The starting design is a nanobody directed at large ribosomal subunit protein uL18 from Actinomycetota.

Target sequence: MVMKTKNPRIKRKIRIRKKIYGTATKPRLAVFKSNKNIYVQAIDDLGQSTIATASTLSSELKNQNLTVEISKKVGEKLGEALNEIGVKEAVFDRGGYIYHGRVQAVAEGIREKGIKF

Starting nanobody: DVQLQESGGGLVQAGGSLRLSCAASGSLLSFFATGWWRQAPGKEREFVARINSKGTPVLADSVKGRFTISIDSAENTLALQMNRLKPEDTAVYYCFALNFRSYWGQGTQVTVSS

This is the structural model for those sequences.
Amino acid sequence: MVMKTKNPRIKRKIRIRKKIYGTATKPRLAVFKSNKNIYVQAIDDLGQSTIATASTLSSELKNQNLTVEISKKVGEKLGEALNEIGVKEAVFDRGGYIYHGRVQAVAEGIREKGIKF
Amino acid sequence: DVQLQESGGGLVQAGGSLRLSCAASGSLLSFFATGWWRQAPGKEREFVARINSKGTPVLADSVKGRFTISIDSAENTLALQMNRLKPEDTAVYYCFALNFRSYWGQGTQVTVSS
Repeated sequence: MVMKTKNPRIKRKIRIRKKIYGTATKPRLAVFKSNKNIYVQAIDDLGQSTIATASTLSSELKNQNLTVEISKKVGEKLGEALNEIGVKEAVFDRGGYIYHGRVQAVAEGIREKGIKF
Repeated sequence: DVQLQESGGGLVQAGGSLRLSCAASGSLLSFFATGWWRQAPGKEREFVARINSKGTPVLADSVKGRFTISIDSAENTLALQMNRLKPEDTAVYYCFALNFRSYWGQGTQVTVSS
């Protein structure tokens, strides 16, 4: 009999959120991954607002397969956006995903733009 | 495309005040962040302040306590109130707005004399 009750990523995401939160000056970098797309937001949890986003849904990346390389470009775009608004530090939230592959590539792309986390 | 136009720059004596405004062709409340950068001659641009659509401001340490940022949603303008101005505040001040793209104004000159 197949257990179909739970998505392990959702359980990990809930636990991580209880320990990690963002502010306007040190936002939370939240990752979401689907089969075809990866999305990252910089979130001010205290102010309940998003302060930057990037994803593979952008026109430059839309028609490309989701790879580690494309995921790193998404991270670079977010890092550029954060620099444009004067953000230097953040807290990374892997969204319940294991830290490797495409999720790790997003983080590396953000770090290459000088964001510390 | 969103267009941003700064106004309110000028010459002011040290210790004085000046209010910059930024008018936008689209709703400022639709952006994740709007704010100000400045660039003095021969220097790299410097972050000054930003504000989100909920009114939460962030100011650079160099201007905290002296500058205030706000959005007038009825007039769709972003304002930077600059008090206790110093000669080191002399720069071209640029308005910016960020959503999935960044938008910049042409800049307005602020000159603070001793």

The structures and binding outcomes here are all predictions, with no laboratory measurements behind them. Numbering runs sequentially along each chain and follows no antibody scheme.

The nanobody sits across a helix, a strand and nearby loops of the target. Binder Trp37, Phe47, Phe96, Leu98 and Ser102 gather around the helix carrying target Ala81, Glu84 and Ile85. Binder Phe32, Asn52 and Lys54 meet the strand from target Gln48 to Thr53. Binder Arg50 and Val58 reach the loop at target Ala24.

Each trial alters the incumbent, the best design so far, and is compared with it.

## Trial 1: Phe32 and Phe96

What happens with arginine in place of Phe32 in CDR1 and leucine in place of Phe96 in CDR3?

Result: Predicted binding is greatly reduced. Phe32 packs against target Thr50, Ile51 and Thr53, and Phe96 against target Ile85, whereas the variant cannot be placed reliably. Lost aromatic packing may be responsible, but the two changes cannot be separated.

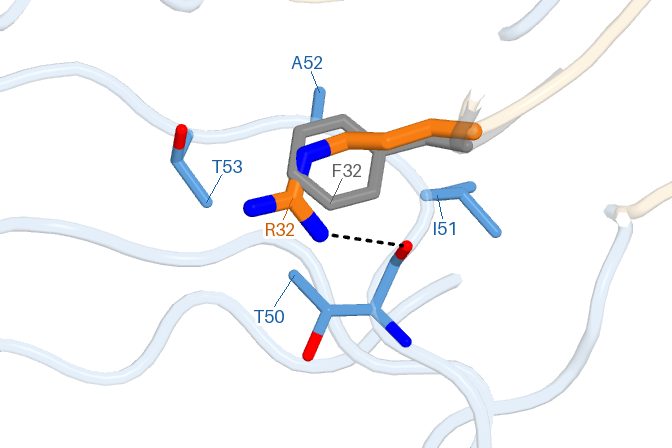
Arginine (orange) in place of binder Phe32 (gray), with target Thr50, Ile51, Ala52 and Thr53 in blue. Throughout, dashed lines are the polar contacts of just the one model drawn; a bond that most other predictions lack is treated as absent in the text.

## Trial 2: Arg50

How does glutamine in place of Arg50, in CDR2, fare?

Result: Predicted binding is sharply reduced. Arginine hydrogen-bonds to the target backbone at Ala24 and Ile85, linking a loop to the helix. Glutamine may be too short to span that gap, though the variant's pose is too uncertain to show this.

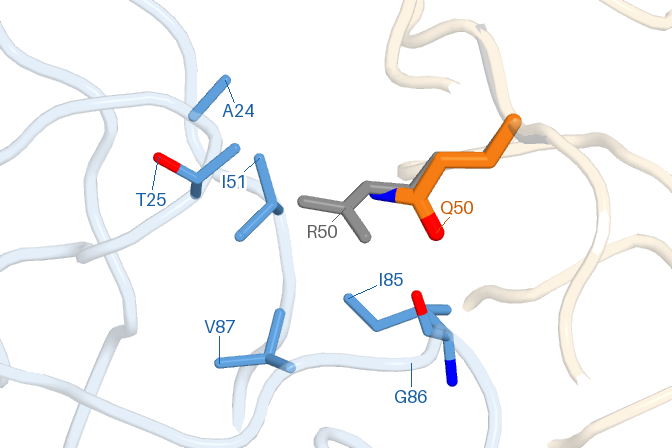
Glutamine in place of Arg50, overlaid on the incumbent's pose, near target Ala24, Ile85 and Gly86.

## Trial 3: Arg50 and Ser102

What about leucine in place of Arg50, with valine in place of Ser102 in CDR3?

Result: The pair leaves predicted binding much reduced, with no dependable pose. Neither new side chain can form hydrogen bonds, as Arg50 does with the target backbone and Ser102 with target Glu84. Either loss could contribute.

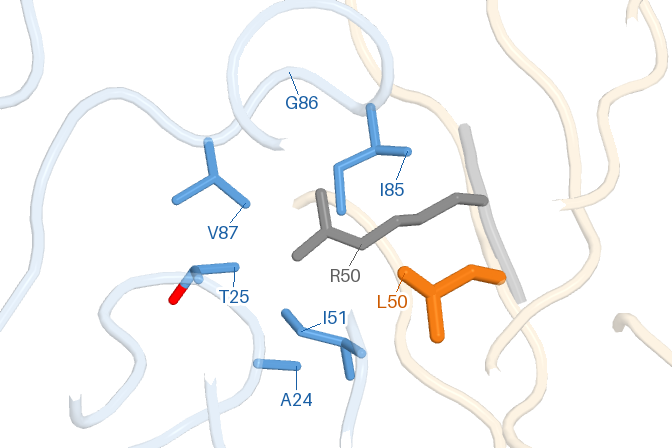
Leucine in place of Arg50, with target Ala24, Ile85 and Gly86.

## Trial 4: Phe96

What does threonine in place of Phe96 do?

Result: Predicted binding is greatly reduced, and the binding arrangement becomes uncertain. The phenyl ring offers target Ile85 a broad nonpolar surface, which small, partly polar threonine probably cannot supply.

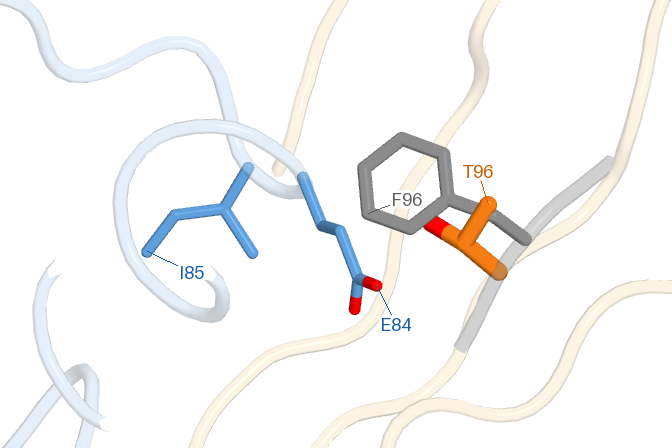
Threonine in place of Phe96, with target Glu84 and Ile85.

## Trial 5: Arg50

How does the design respond to histidine in place of Arg50?

Result: Predicted binding is strongly reduced, and no trustworthy pose emerges. Histidine can donate hydrogen bonds, but it is shorter than arginine and mostly uncharged. It probably cannot connect the backbone of target Ala24 with that of Ile85.

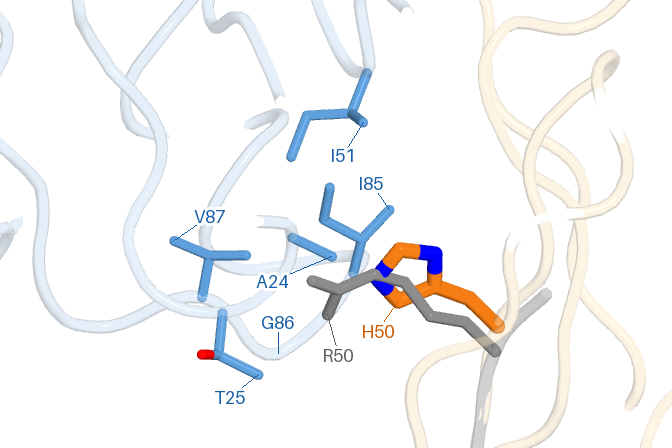
Histidine in place of Arg50, with target Ala24, Ile85 and Gly86.

## Trial 6: Leu98

What follows from tyrosine in place of Leu98, in CDR3?

Result: Predicted binding is greatly improved, and the change is carried forward. Tyrosine keeps leucine's packing against target Ala81 and Ile85, adds packing against target Ala52, and hydrogen-bonds to the backbone of target Thr53. Its ring appears to fill the space between helix and strand while delivering a hydroxyl to the strand's backbone.

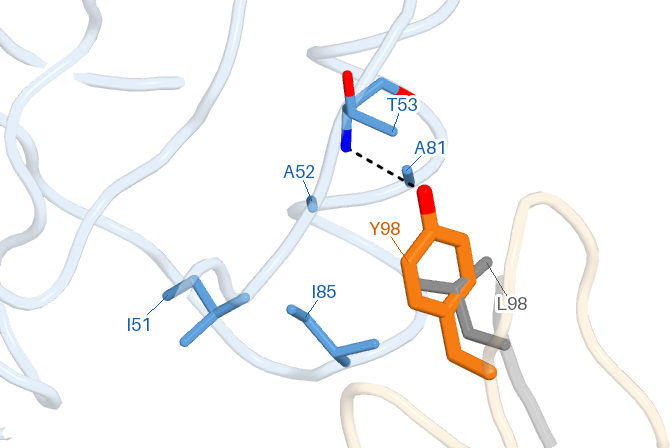
Tyrosine in place of Leu98, with target Ala52, Thr53, Ala81 and Ile85.

## Trial 7: Ser102

What is the effect of isoleucine in place of Ser102?

Result: Predicted binding is essentially unchanged, so the incumbent stays. Its serine both hydrogen-bonds to and rests against target Glu84, while isoleucine keeps only the packing. Binder Lys54 also loses a hydrogen bond to the backbone of target Gly47. The larger side chain's packing may offset these losses.

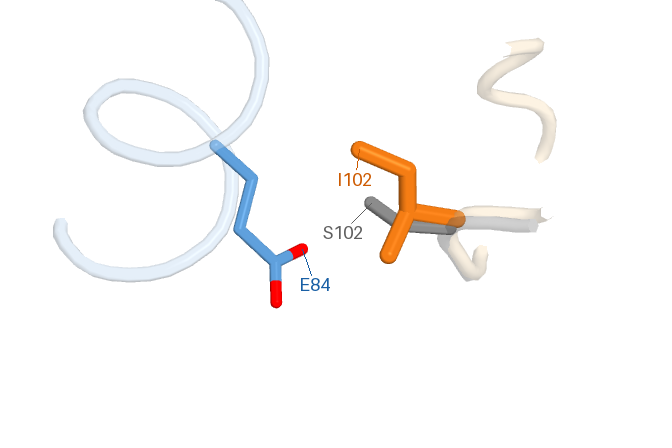
Isoleucine in place of Ser102, with target Glu84.

## Trial 8: Tyr98

What happens with proline in place of Tyr98?

Result: Predicted binding is heavily reduced, and the complex cannot be modelled with confidence. Proline lacks the ring that spans target Ala52, Ala81 and Ile85, and has no hydroxyl for target Thr53. It may also distort CDR3.

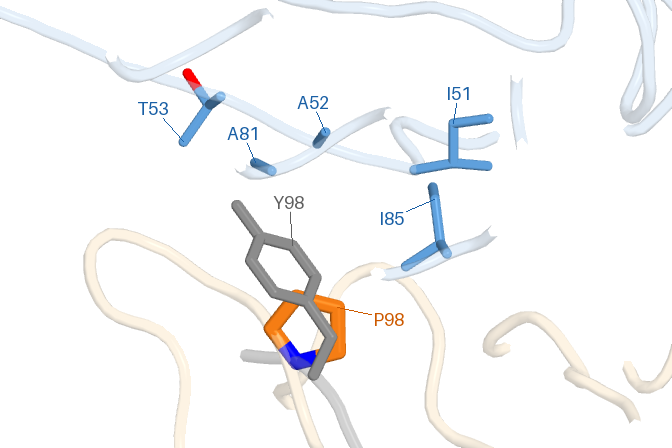
Proline in place of Tyr98, with target Ala52, Thr53, Ala81 and Ile85.

## Trial 9: Thr56 and Tyr98

How do glycine in place of Thr56, in CDR2, and aspartate in place of Tyr98 fare together?

Result: Predicted binding is far reduced, with no reliable placement. Thr56 only grazes target Ala24 and Asp44, whereas Tyr98 lies against a largely nonpolar patch that should suit a carboxylate poorly. Aspartate is the likelier cause, but it is not tested alone.

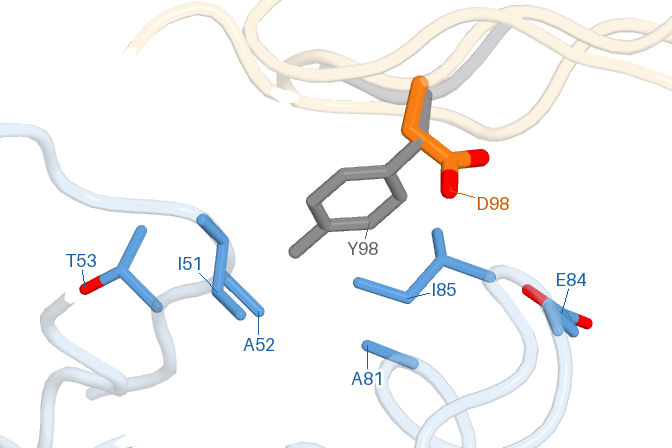
Aspartate in place of Tyr98, overlaid on the incumbent's pose, near target Thr53, Ala81, Glu84 and Ile85.

## Trial 10: Tyr98

What does glycine in place of Tyr98 do?

Result: Predicted binding is greatly reduced, and the pose is left in doubt. Glycine has no side chain to lay between the target's helix and strand, and its flexibility may loosen CDR3.

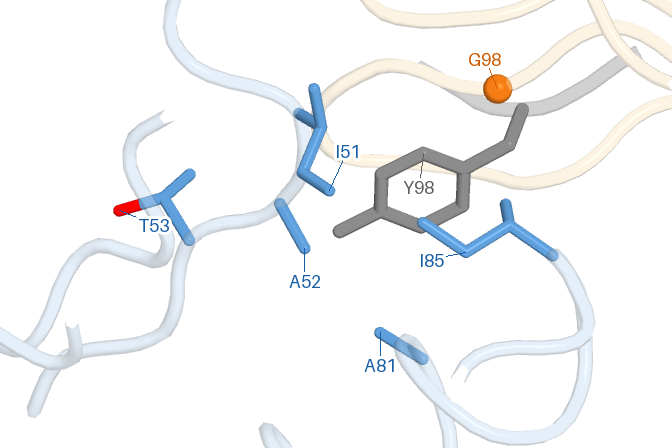
Glycine in place of Tyr98, with target Ala52, Thr53, Ala81 and Ile85.

## Trial 11: Phe96

How does tyrosine in place of Phe96 compare?

Result: Predicted binding is sharply reduced. The ring still lies against target Ile85, and the new residue even gains a hydrogen bond to that residue's backbone, so the contacts do not explain the outcome. One possibility is that burying the hydroxyl costs more than the bond returns.

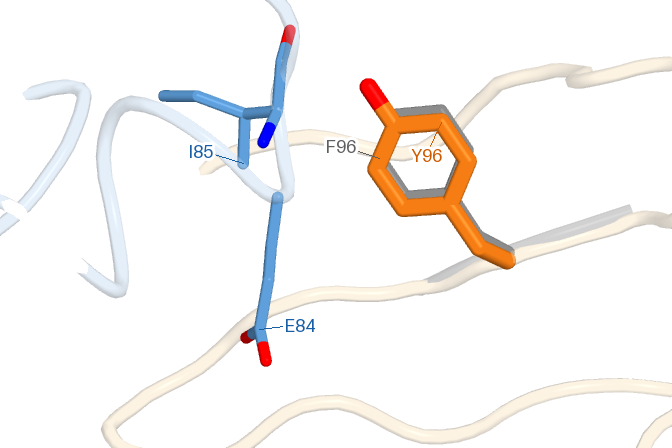
Tyrosine in place of Phe96, with target Glu84 and Ile85.

## Trial 12: Tyr98

What comes of asparagine in place of Tyr98?

Result: This leaves predicted binding much reduced. Asparagine still touches target Ile85 and finds a hydrogen bond to target Glu84, but gives up target Ala52, Ala81 and Thr53. A polar contact on the helix apparently cannot replace tyrosine's reach to the strand.

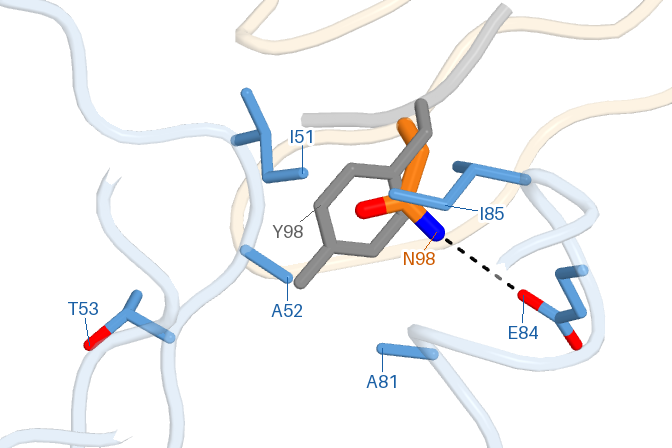
Asparagine in place of Tyr98, with target Ala52, Thr53, Glu84 and Ile85.

## Trial 13: Ser102

What happens with threonine in place of Ser102?

Result: Predicted binding is improved, and Thr102 joins Tyr98 in the incumbent. Like serine, threonine hydrogen-bonds to and packs against target Glu84, while binder Lys54 loses its bond to the backbone of target Gly47. These contacts leave the gain unexplained, although the added methyl may steady the hydroxyl or tighten the fit.

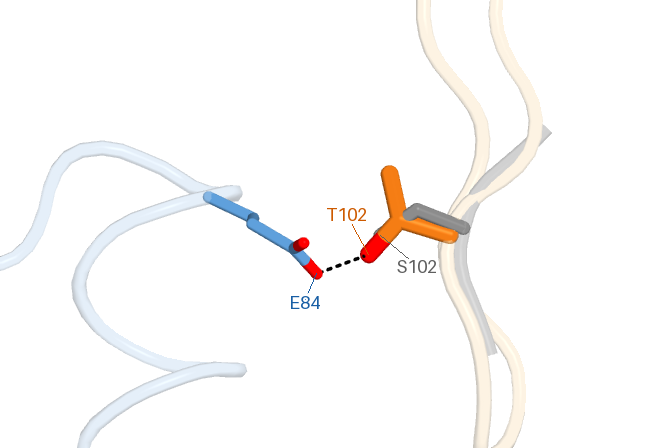
Threonine in place of Ser102, with target Glu84.

## Trial 14: Arg50 and Val58

What about tryptophan in place of Arg50 and glutamine in place of Val58, both in CDR2?

Result: Predicted binding is strongly reduced, and no convincing pose is found. In the incumbent, Arg50 bonds to the backbone of target Ala24, Ile85 and Gly86 and leans on Ile85, while Val58 packs against target Ala24 and Thr25. Bulky tryptophan is unlikely to reproduce arginine's network, though the more polar residue at 58 may also contribute.

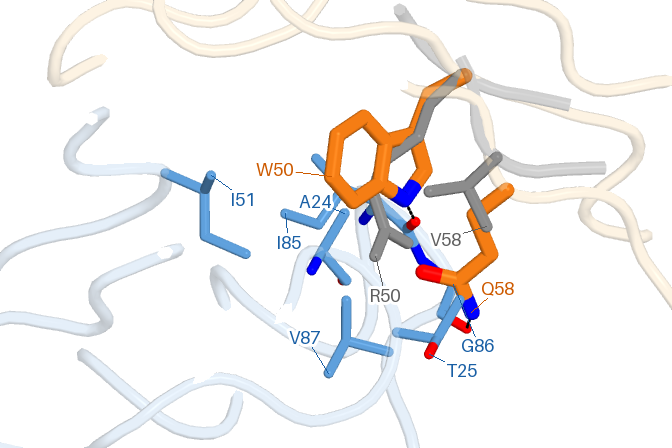
Tryptophan in place of Arg50 and glutamine in place of Val58, with target Ala24, Thr25, Ile85 and Gly86.

## Trial 15: Asn52 and Ser53

What follows from aspartate in place of Asn52 and asparagine in place of Ser53, both in CDR2?

Result: Predicted binding is improved, and both changes are carried forward. Asp52 keeps the hydrogen bond to target Ser49 but sits near the like charge of target Asp44. Asn53 brushes target Ser49, where serine has no lasting contact. Elsewhere, binder Lys54 gains packing against target Ser49, and binder Ala33 loses it against target Ile85. A closer fit around Ser49 may outweigh the repulsion, but neither change can be credited alone.

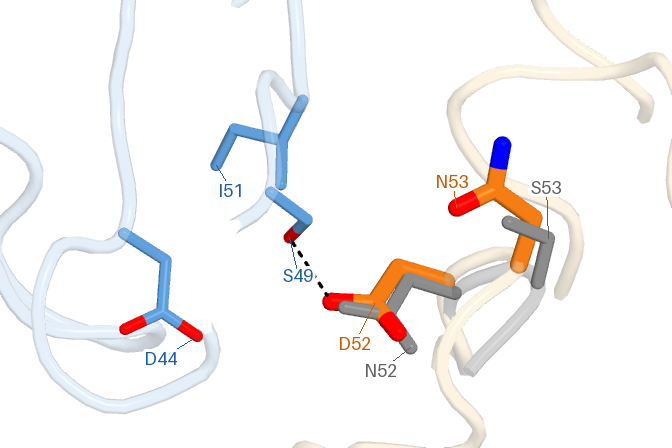
Aspartate in place of Asn52 and asparagine in place of Ser53, with target Asp44, Ser49 and Ile51.

## Trial 16: Thr102

How does lysine in place of Thr102 fare?

Result: Predicted binding is greatly reduced. Lysine still packs against target Glu84 and exchanges threonine's hydrogen bond for a salt bridge. Binder Ala33 regains contact with target Ile85, but binder Phe32 loses target Thr50 and binder Arg50 loses its bond to target Gly86. Accommodating the long side chain may shift the nanobody at a cost the salt bridge cannot repay.

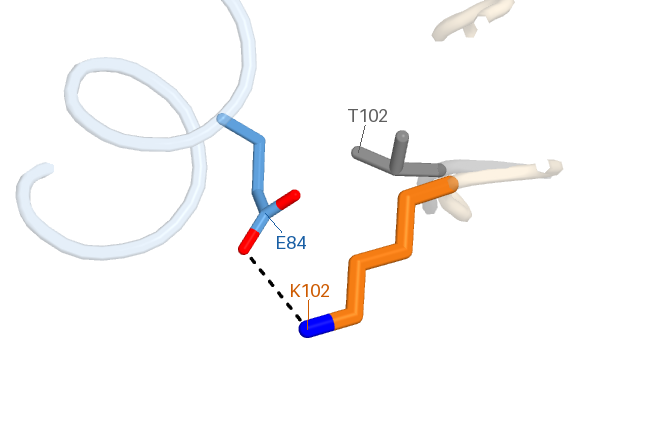
Lysine in place of Thr102, with target Glu84.

## Trial 17: Phe32

What is the effect of leucine in place of Phe32?

Result: Predicted binding is about unchanged, and the incumbent keeps phenylalanine. The ring covers target Thr50, Ile51 and Thr53, while leucine settles against target Ile51 and Ala52. Nonpolar packing around Ile51 seems sufficient, with or without a ring.

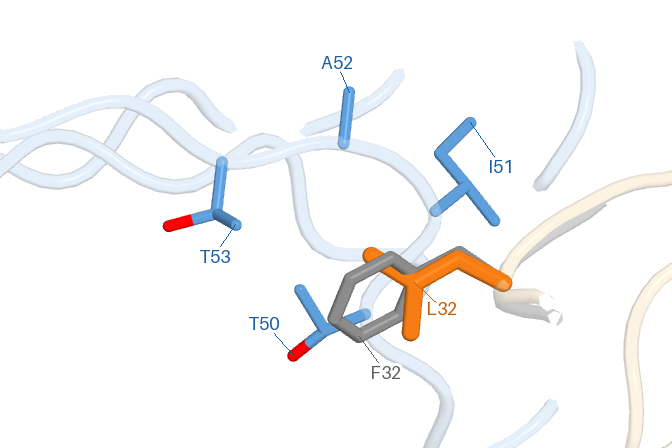
Leucine in place of Phe32, with target Thr50, Ile51, Ala52 and Thr53.

## The resulting design

The best design overall comes from trial 15: DVQLQESGGGLVQAGGSLRLSCAASGSLLSFFATGWWRQAPGKEREFVARIDNKGTPVLADSVKGRFTISIDSAENTLALQMNRLKPEDTAVYYCFAYNFRTYWGQGTQVTVSS

It carries aspartate in place of Asn52, asparagine in place of Ser53, tyrosine in place of Leu98 and threonine in place of Ser102. Predicted binding is greatly improved over the start, and the interface is modelled with confidence. Binder Phe100 also packs against target Thr53, and binder Trp104 against target Glu84.

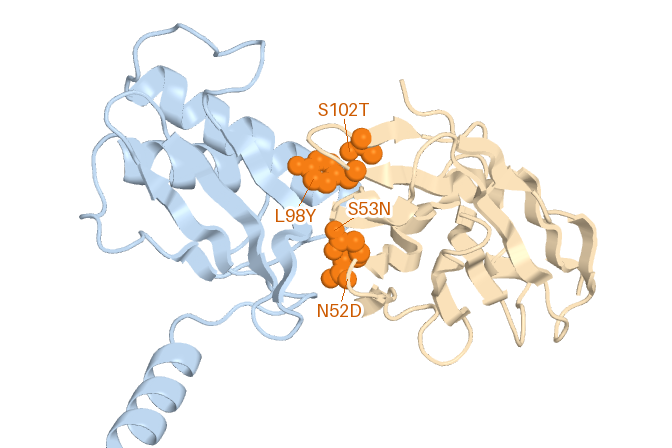
The whole final complex, with the target pale blue, the binder pale orange and the side chains that differ from the start as orange spheres.

## What this target wants

The predictions favor an interface carried by binder positions 50, 96 and 98, all meeting target Ile85. They prefer arginine at 50 to reach separate stretches of target backbone, phenylalanine at 96 for nonpolar packing, and tyrosine at 98 to link helix and strand. Framework Trp37 and Phe47 support this patch, though neither is varied.

Around that core, they favor threonine at binder position 102, a compact hydroxyl-bearing partner for target Glu84, and aspartate and asparagine together at 52 and 53. Position 32 accepts phenylalanine or leucine.

They argue against replacing Arg50, adding polarity at 96, putting small residues at 98, or using lysine at 102. In these models, a new hydrogen bond or salt bridge is no guarantee of a gain, so judge each alongside the fit of the whole interface.